Mutating a minibinder against the sulfurtransferase TusA

The target is TusA from Moraxellaceae, a small sulfur-carrier protein. Its site is a loop and an adjoining helical surface, where hydrophobic side chains lie beside a run of basic ones.

Target sequence: MSQNTEQADKQTYEQTPNHTLDTKGLICPEPVMLLHKTIRKAAGGECIEVLATDPATTRDIPNFCRHLGHTLSLEQTLEDGSYRYLIIKKN

Starting binder, 91 residues: NNSGYVSDAEMEEYFDIYEEFEDLVEKDPRRARRLARRLLRMARRFKRAKKISPSAKRALRFMARELAEEVADFPGVSELIKLINEVLAAQ

In silico complex, binder last:
Amino acid sequence: MSQNTEQADKQTYEQTPNHTLDTKGLICPEPVMLLHKTIRKAAGGECIEVLATDPATTRDIPNFCRHLGHTLSLEQTLEDGSYRYLIIKKN
Amino acid sequence: NNSGYVSDAEMEEYFDIYEEFEDLVEKDPRRARRLARRLLRMARRFKRAKKISPSAKRALRFMARELAEEVADFPGVSELIKLINEVLAAQ
């Protein structure tokens, strides 16, 4: 009982990305356009990490995943105010 | 529309067609050629538009760069790049 919470938190959201896409400083629509390119080149089941600063991505990236059938396994706001997403490309 | 604007919906449709073109260039070149011709027709309309939004201009600049870097040799693409740049220059 004494150690399960810490291990569960680590297992819940920490996946090793196969690709990292850095879109910090870019604004709509460029982050999602770059994500389309990255997804096109990835294999099914691969994990894509996206880094962003544009608040529009908090709406656009979940919509992208929902429309195309990819899994948004993590969405977080980092301490510096930037955003981090983990996306699993559908098979 | 009568004002000569490219609507957000029309620009979104254009971007969707572009993404489909990129997906099909190697997998289905005949269909990709039809999409390239459609992209050309729509860009000719954009050239006559009085106003294109800042986000639409960013999307068009992104598309021109990606076309030039990745698929410049595909039939119709060099003409499409030239036309997109003419649209941007007219703004």
């Amino acid at each position: 009982m004494s150690q399960n919470t810490e291990q569960a938190d680590k297992q819940t959201y920490e996946q090793t990305p196969n690709h990292t896409l850095d879109t910090k400083g870019l604004i709509c629509p460029e982050p999602v356009m770059l994500l389309h390119k990255t997804i096109r080149k990835a294999a099914g089941g691969e994990c894509i990490e996206v880094l962003a600063t544009d608040p529009a991505t908090t709406r656009d990236i979940p919509n992208f995943c929902r429309h195309l059938g990819h899994t948004l396994s993590l969405e977080q706001t980092l301490e510096d105010g930037s955003y981090r997403y983990l996306i699993i490309k559908k098979n | 529309n009568n004002s000569g604007y490219v609507s957000d919906a029309e620009m979104e449709e254009y971007f969707d067609i572009y993404e489909e073109f990129e997906d099909l260039v190697e997998k289905d070149p005949r269909r990709a050629r039809r999409l390239a011709r459609r992209l050309l027709r729509m860009a000719r309309r954009f050239k006559r538009a009085k106003k294109i939004s800042p986000s639409a201009k960013r999307a068009l600049r992104f598309m021109a760069r990606e076309l030039a870097e990745e698929v410049a040799d595909f039939p119709g693409v060099s003409e499409l790049i030239k036309l997109i740049n003419e649209v941007l220059a007219a703004q």

The target's loop supplies I27, C28 and P29, and the helical part supplies E30, M33, L34, H36, K37, R40 and K41. The starting binder meets them with F15, E19 and E22 on helix 1, and R58, A59, F62, R65, E66 and E70 on helix 3. Each trial mutates the current lead, the best design so far, and is compared with it. Structures and outcomes are computed, not measured, with each mutation judged by how the modelled interface scores.

Trial 1. What does F62→L do in the binder's helix 3? Prediction: It strongly destabilizes the complex. F62 rests on the target's hydrophobic M33 and L34, whereas the leucine variant cannot be placed on the target with confidence. Leucine is also hydrophobic, but may lack the reach and flat face to cover this patch. F62 stays.

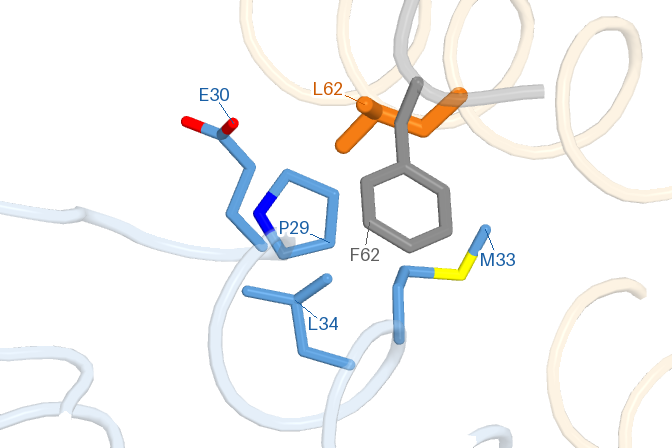
F62→L near the target's P29, E30, M33 and L34, with the old side chain in gray, the new one in orange and target residues in blue. Dashes in these pictures mark polar contacts in a single prediction; the text counts only contacts that most of the models share.

Trial 2. How does E22→M fare in helix 1? Prediction: It is superior by the score. Both side chains lie against the target's R40, and the glutamate makes no salt bridge there. Methionine plausibly offers a better nonpolar surface for the arginine's hydrocarbon stem. The E22→M variant becomes the current lead.

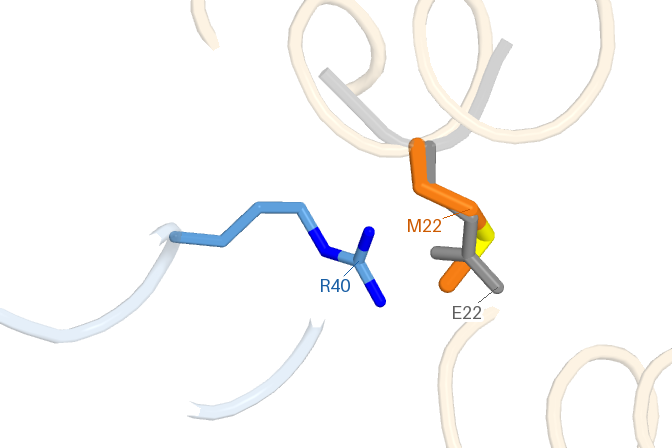
E22→M beside the target's R40.

Trial 3. What happens with F62→W? Prediction: The variant scores far below the current lead. Tryptophan touches the target's M33 and L34 just as phenylalanine does, but the binder's D23 loses its contact with R40. The larger ring may shift how the binder sits, so an aromatic side chain alone seems insufficient. The mutation is dropped.

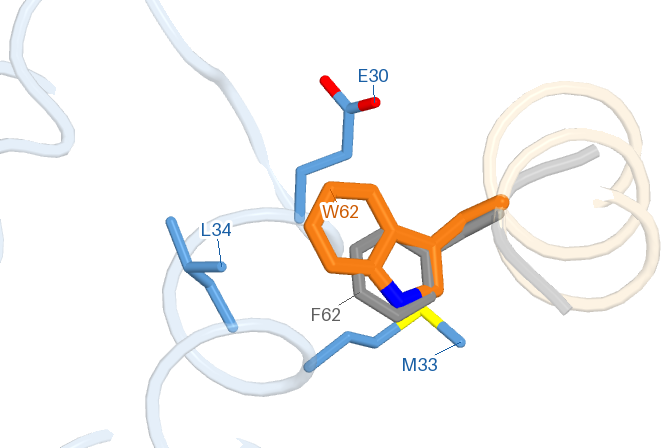
F62→W with the target's E30, M33 and L34.

Trial 4. What is the effect of E19→Y in helix 1? Prediction: The effect is negative. E19 lies against the target's H36 and forms a salt bridge with R40. Tyrosine keeps H36 and reaches M33, but has no charge to pair with R40. The binder's E66 leaves K37 and, along with E70, pairs with R40, while D23 loses touch with it. These replacement pairs apparently do not compensate, and E19 is kept.

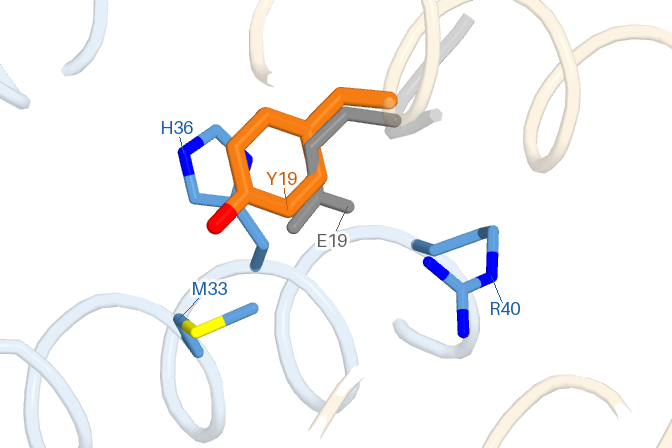
E19→Y with the target's M33, H36 and R40.

Trial 5. How does E66→K change things on helix 3? Prediction: It is very harmful. E66 lies along the target's K37 and forms a salt bridge with it; with lysine, no reliable binding arrangement emerges. A positive charge facing a basic surface is the likely cause. The current lead is unchanged.

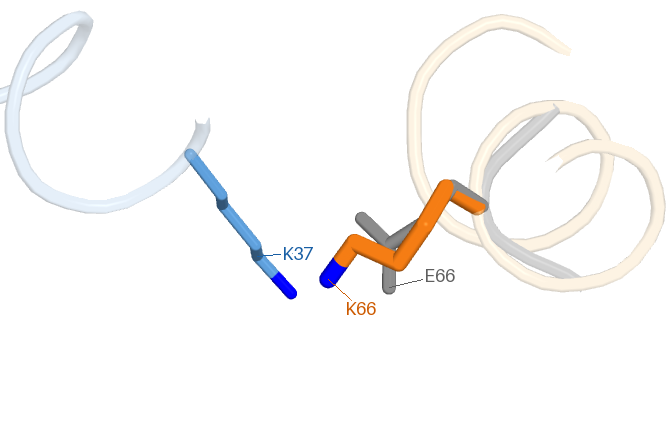
E66→K near the target's K37, with the variant laid onto the earlier design's pose.

Trial 6. Where does F62→M leave the design? Prediction: It is inferior by the score, though less severely than leucine or tryptophan. Methionine keeps the contacts with the target's M33 and L34 and adds E30. Meanwhile the binder's E66 moves from K37 to R40, and E70 loses its salt bridge with K41. A flexible chain may adapt to the patch without seating helix 3 as phenylalanine does. F62 is retained.

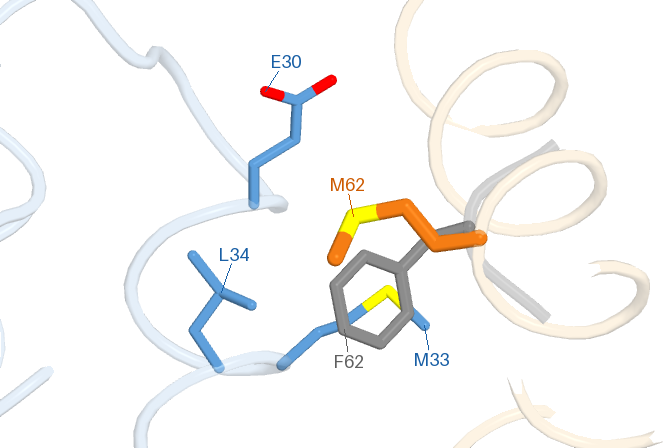
F62→M with the target's E30, M33 and L34.

Trial 7. What comes of E66→W? Prediction: It greatly destabilizes the complex. Tryptophan still lies against the target's K37, but the salt bridge is gone. Together with the lysine trial, this suggests that position 66 needs its negative charge, and that touching K37 is not enough. E66 stays.

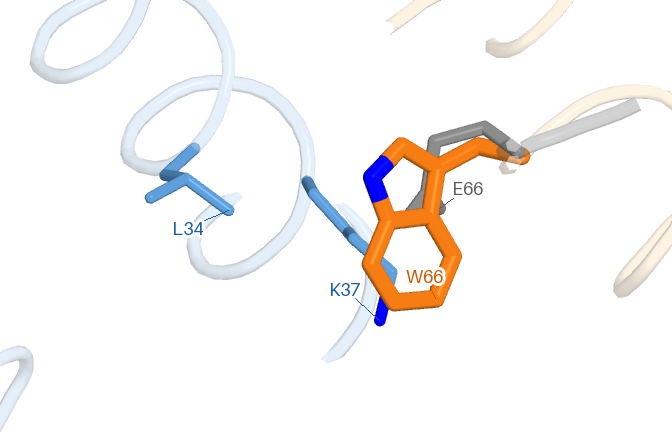
E66→W with the target's L34 and K37.

Trial 8. What does R58→D do in helix 3? Prediction: The effect is strongly negative. R58 reaches into the target's loop, resting on I27 and hydrogen-bonding to the backbone of C28. Aspartate is short, cannot donate that bond, and touches only P29. Farther along the helix, E66 swaps its salt bridge from K37 to R40 and E70 loses K41, so the disturbance seems to spread. R58 is kept.

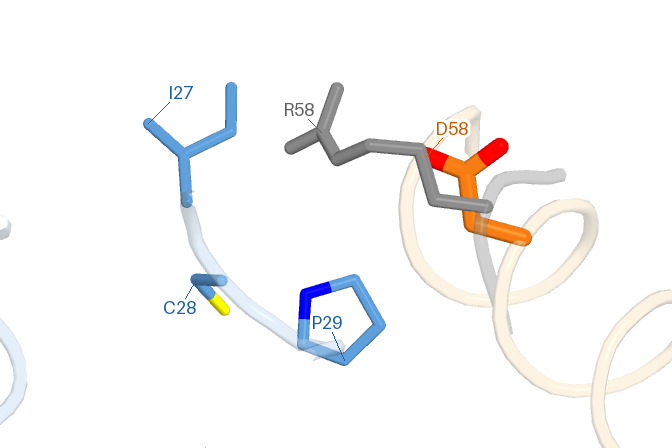
R58→D at the target's I27, C28 and P29.

Trial 9. How does M22→Y compare? Prediction: It scores below the current lead. Tyrosine lies against the target's R40 as methionine does, but the binder's neighboring D23 no longer touches that arginine. A rigid ring may fit this spot less well than a flexible chain. M22 carries forward.

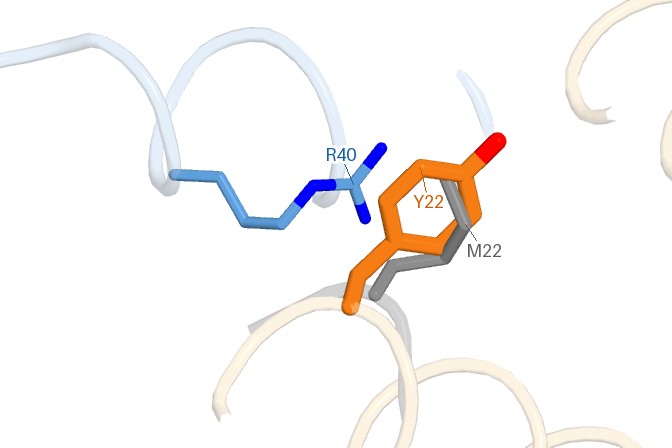
M22→Y beside the target's R40.

Trial 10. What follows from R65→M in helix 3? Prediction: It is harmful. R65 pairs with the target's E30 in the starting design, but has no steady target contact in the current lead, and neither does methionine. The binder's E66 shifts its salt bridge from K37 to R40, and E69 pairs with K37. The effect may be indirect, as the contacts at position 65 do not explain it. R65 stays.

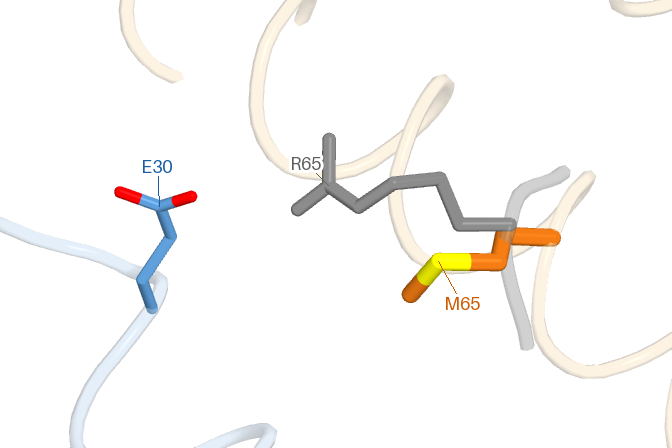
R65→M near the target's E30.

Trial 11. What is the effect of F15→I in helix 1? Prediction: It stabilizes the complex. In the current lead F15 touches the target's M33, while isoleucine touches both M33 and P29. The binder's D23 gains a salt bridge with R40, and A59 loses contact with M33. A smaller, branched side chain may let helix 1 settle more favorably. This variant, carrying E22→M + F15→I, becomes the current lead.

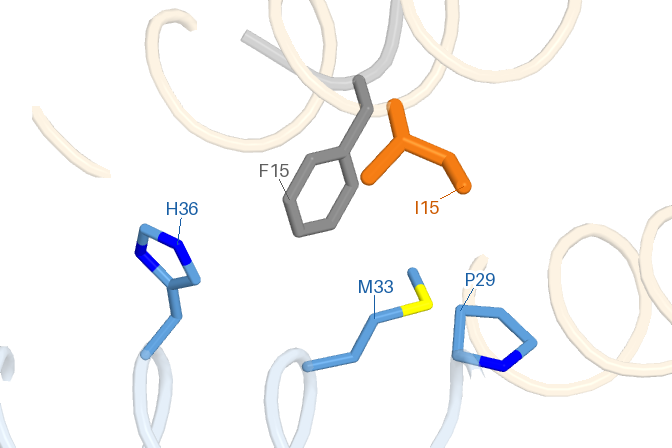
F15→I with the target's P29, M33 and H36.

Trial 12. How does E19→Y fare with I15 in place? Prediction: It is far inferior by the score. Tyrosine touches the target's M33 and H36 and hydrogen-bonds to the M33 backbone, but again gives up the salt bridge with R40. The binder's I15 loses P29 and Y18 loses M33, while A59 regains M33 and E70 pairs with K37 and R40. In both backgrounds, the new contacts appear to be worth less than the original charge pair. E19 remains.

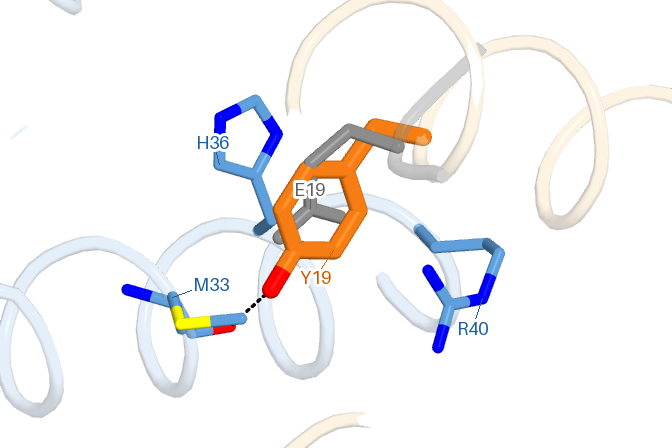
E19→Y in the I15 background, with the target's M33, H36 and R40.

Trial 13. What happens with R58→M? Prediction: It scores far below the current lead. Here R58 touches the target's I27 and E30 and hydrogen-bonds to the C28 backbone. Methionine keeps E30 and touches P29, but loses I27 and the hydrogen bond. As with aspartate, the binder's E66 trades K37 for R40 and E70 loses K41. Length alone seems no substitute for arginine's charged, hydrogen-bonding tip, and R58 stays.

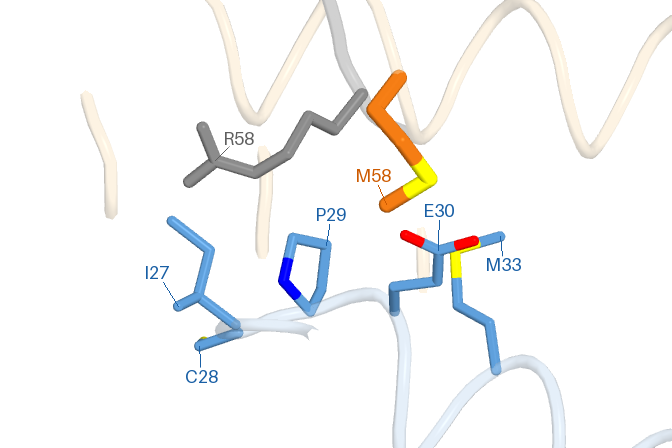
R58→M with the target's I27, C28, P29, E30 and M33.

Trial 14. What does D16→N do in helix 1? Prediction: It is harmless, scoring about level with the current lead. Neither side chain makes steady contact with the target, which probably explains why removing this charge matters little. With no gain, D16 is kept.

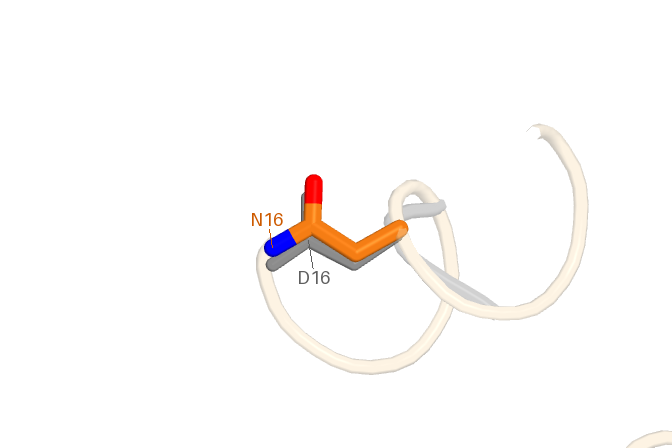
D16→N, with no target residue close enough to be drawn.

Trial 15. What comes of I15→T? Prediction: The effect is about neutral. Isoleucine rests on the target's P29 and M33, whereas threonine only grazes M33; the binder's E70 also gains a salt bridge with K37. The earlier gain at position 15 may therefore owe more to removing phenylalanine's bulk than to touching P29. I15 stays in the current lead.

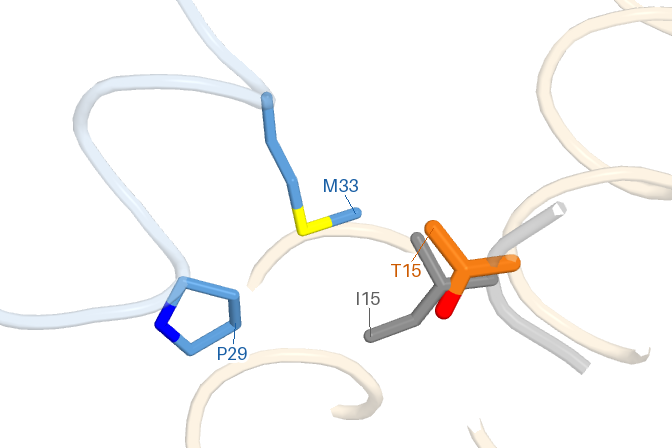
I15→T with the target's P29 and M33.

Trial 16. How does E70→K fare in helix 3? Prediction: It sharply destabilizes the complex. E70 forms a salt bridge with the target's K41, while lysine finds no steady partner. The binder's M22 and D23 lose their contact and salt bridge, respectively, with R40. New contacts, from E19 to K37, A59 to P29 and F62 to E30, suggest that charge repulsion shifts the binder. The mutation is discarded.

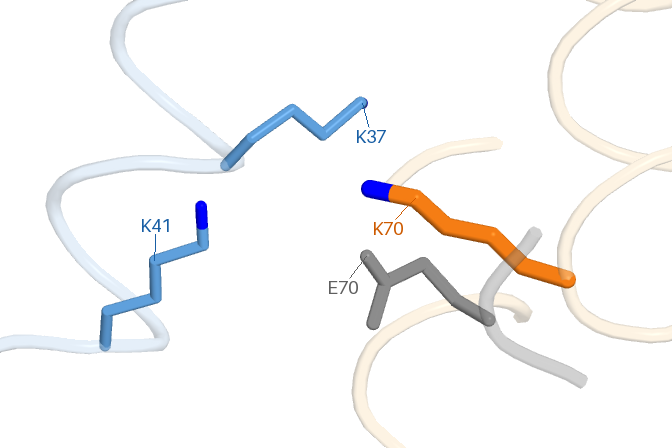
E70→K near the target's K37 and K41.

Trial 17. What is the effect of Y18→Q in helix 1? Prediction: It is very harmful. Y18 rests on the target's M33, and glutamine makes no steady contact. The binder's I15 loses P29 and D23 loses its salt bridge with R40, while A59 meets M33 and both E66 and E70 pair with R40. The ring probably helps cover M33 and position helix 1. Y18 is retained.

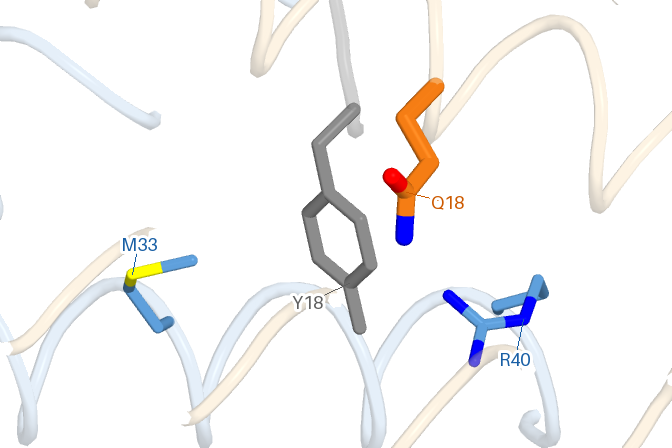
Y18→Q with the target's M33 and R40.

The best design overall carries E22→M + F15→I. It scores far above the starting binder, and its interface is predicted with confidence.

Final sequence: NNSGYVSDAEMEEYIDIYEEFMDLVEKDPRRARRLARRLLRMARRFKRAKKISPSAKRALRFMARELAEEVADFPGVSELIKLINEVLAAQ

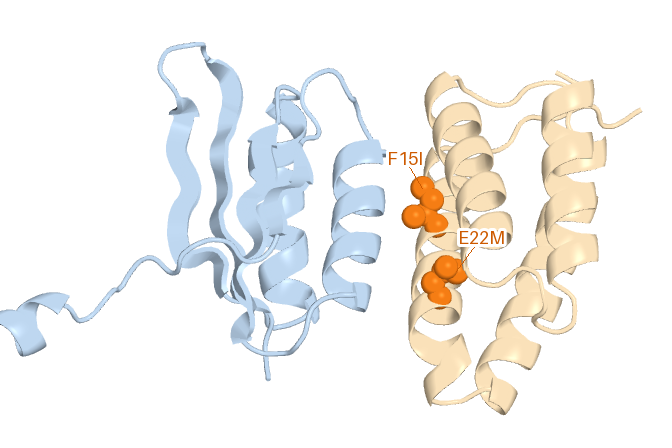
The whole final complex, with the target in pale blue, the binder in pale orange and the side chains that differ from the start as orange spheres.

What does this target want from a binder? The predictions favor hydrophobic cover for the target's M33, supplied by the binder's I15, Y18, F62 and M63. Position 62, which also meets L34, does best with phenylalanine, and position 18 prefers tyrosine to glutamine. Position 15 suits a compact, branched side chain, with threonine about as good as isoleucine. At the target's loop, the predictions favor arginine at binder position 58, which can rest on I27 and hydrogen-bond to the C28 backbone.

Along the target's basic stretch, the models favor acidic partners: E19 and D23 for R40, E66 and E69 for K37, and E70 for K41, though D23 and E69 are untested by mutation. Methionine at binder position 22 suits R40 better than glutamate or tyrosine does. The predictions argue against lysine at 66 or 70, against trading the acid at 19 or 66 for an aromatic ring, and against resizing F62. They also favor keeping R65, even though it has no steady contact with the target.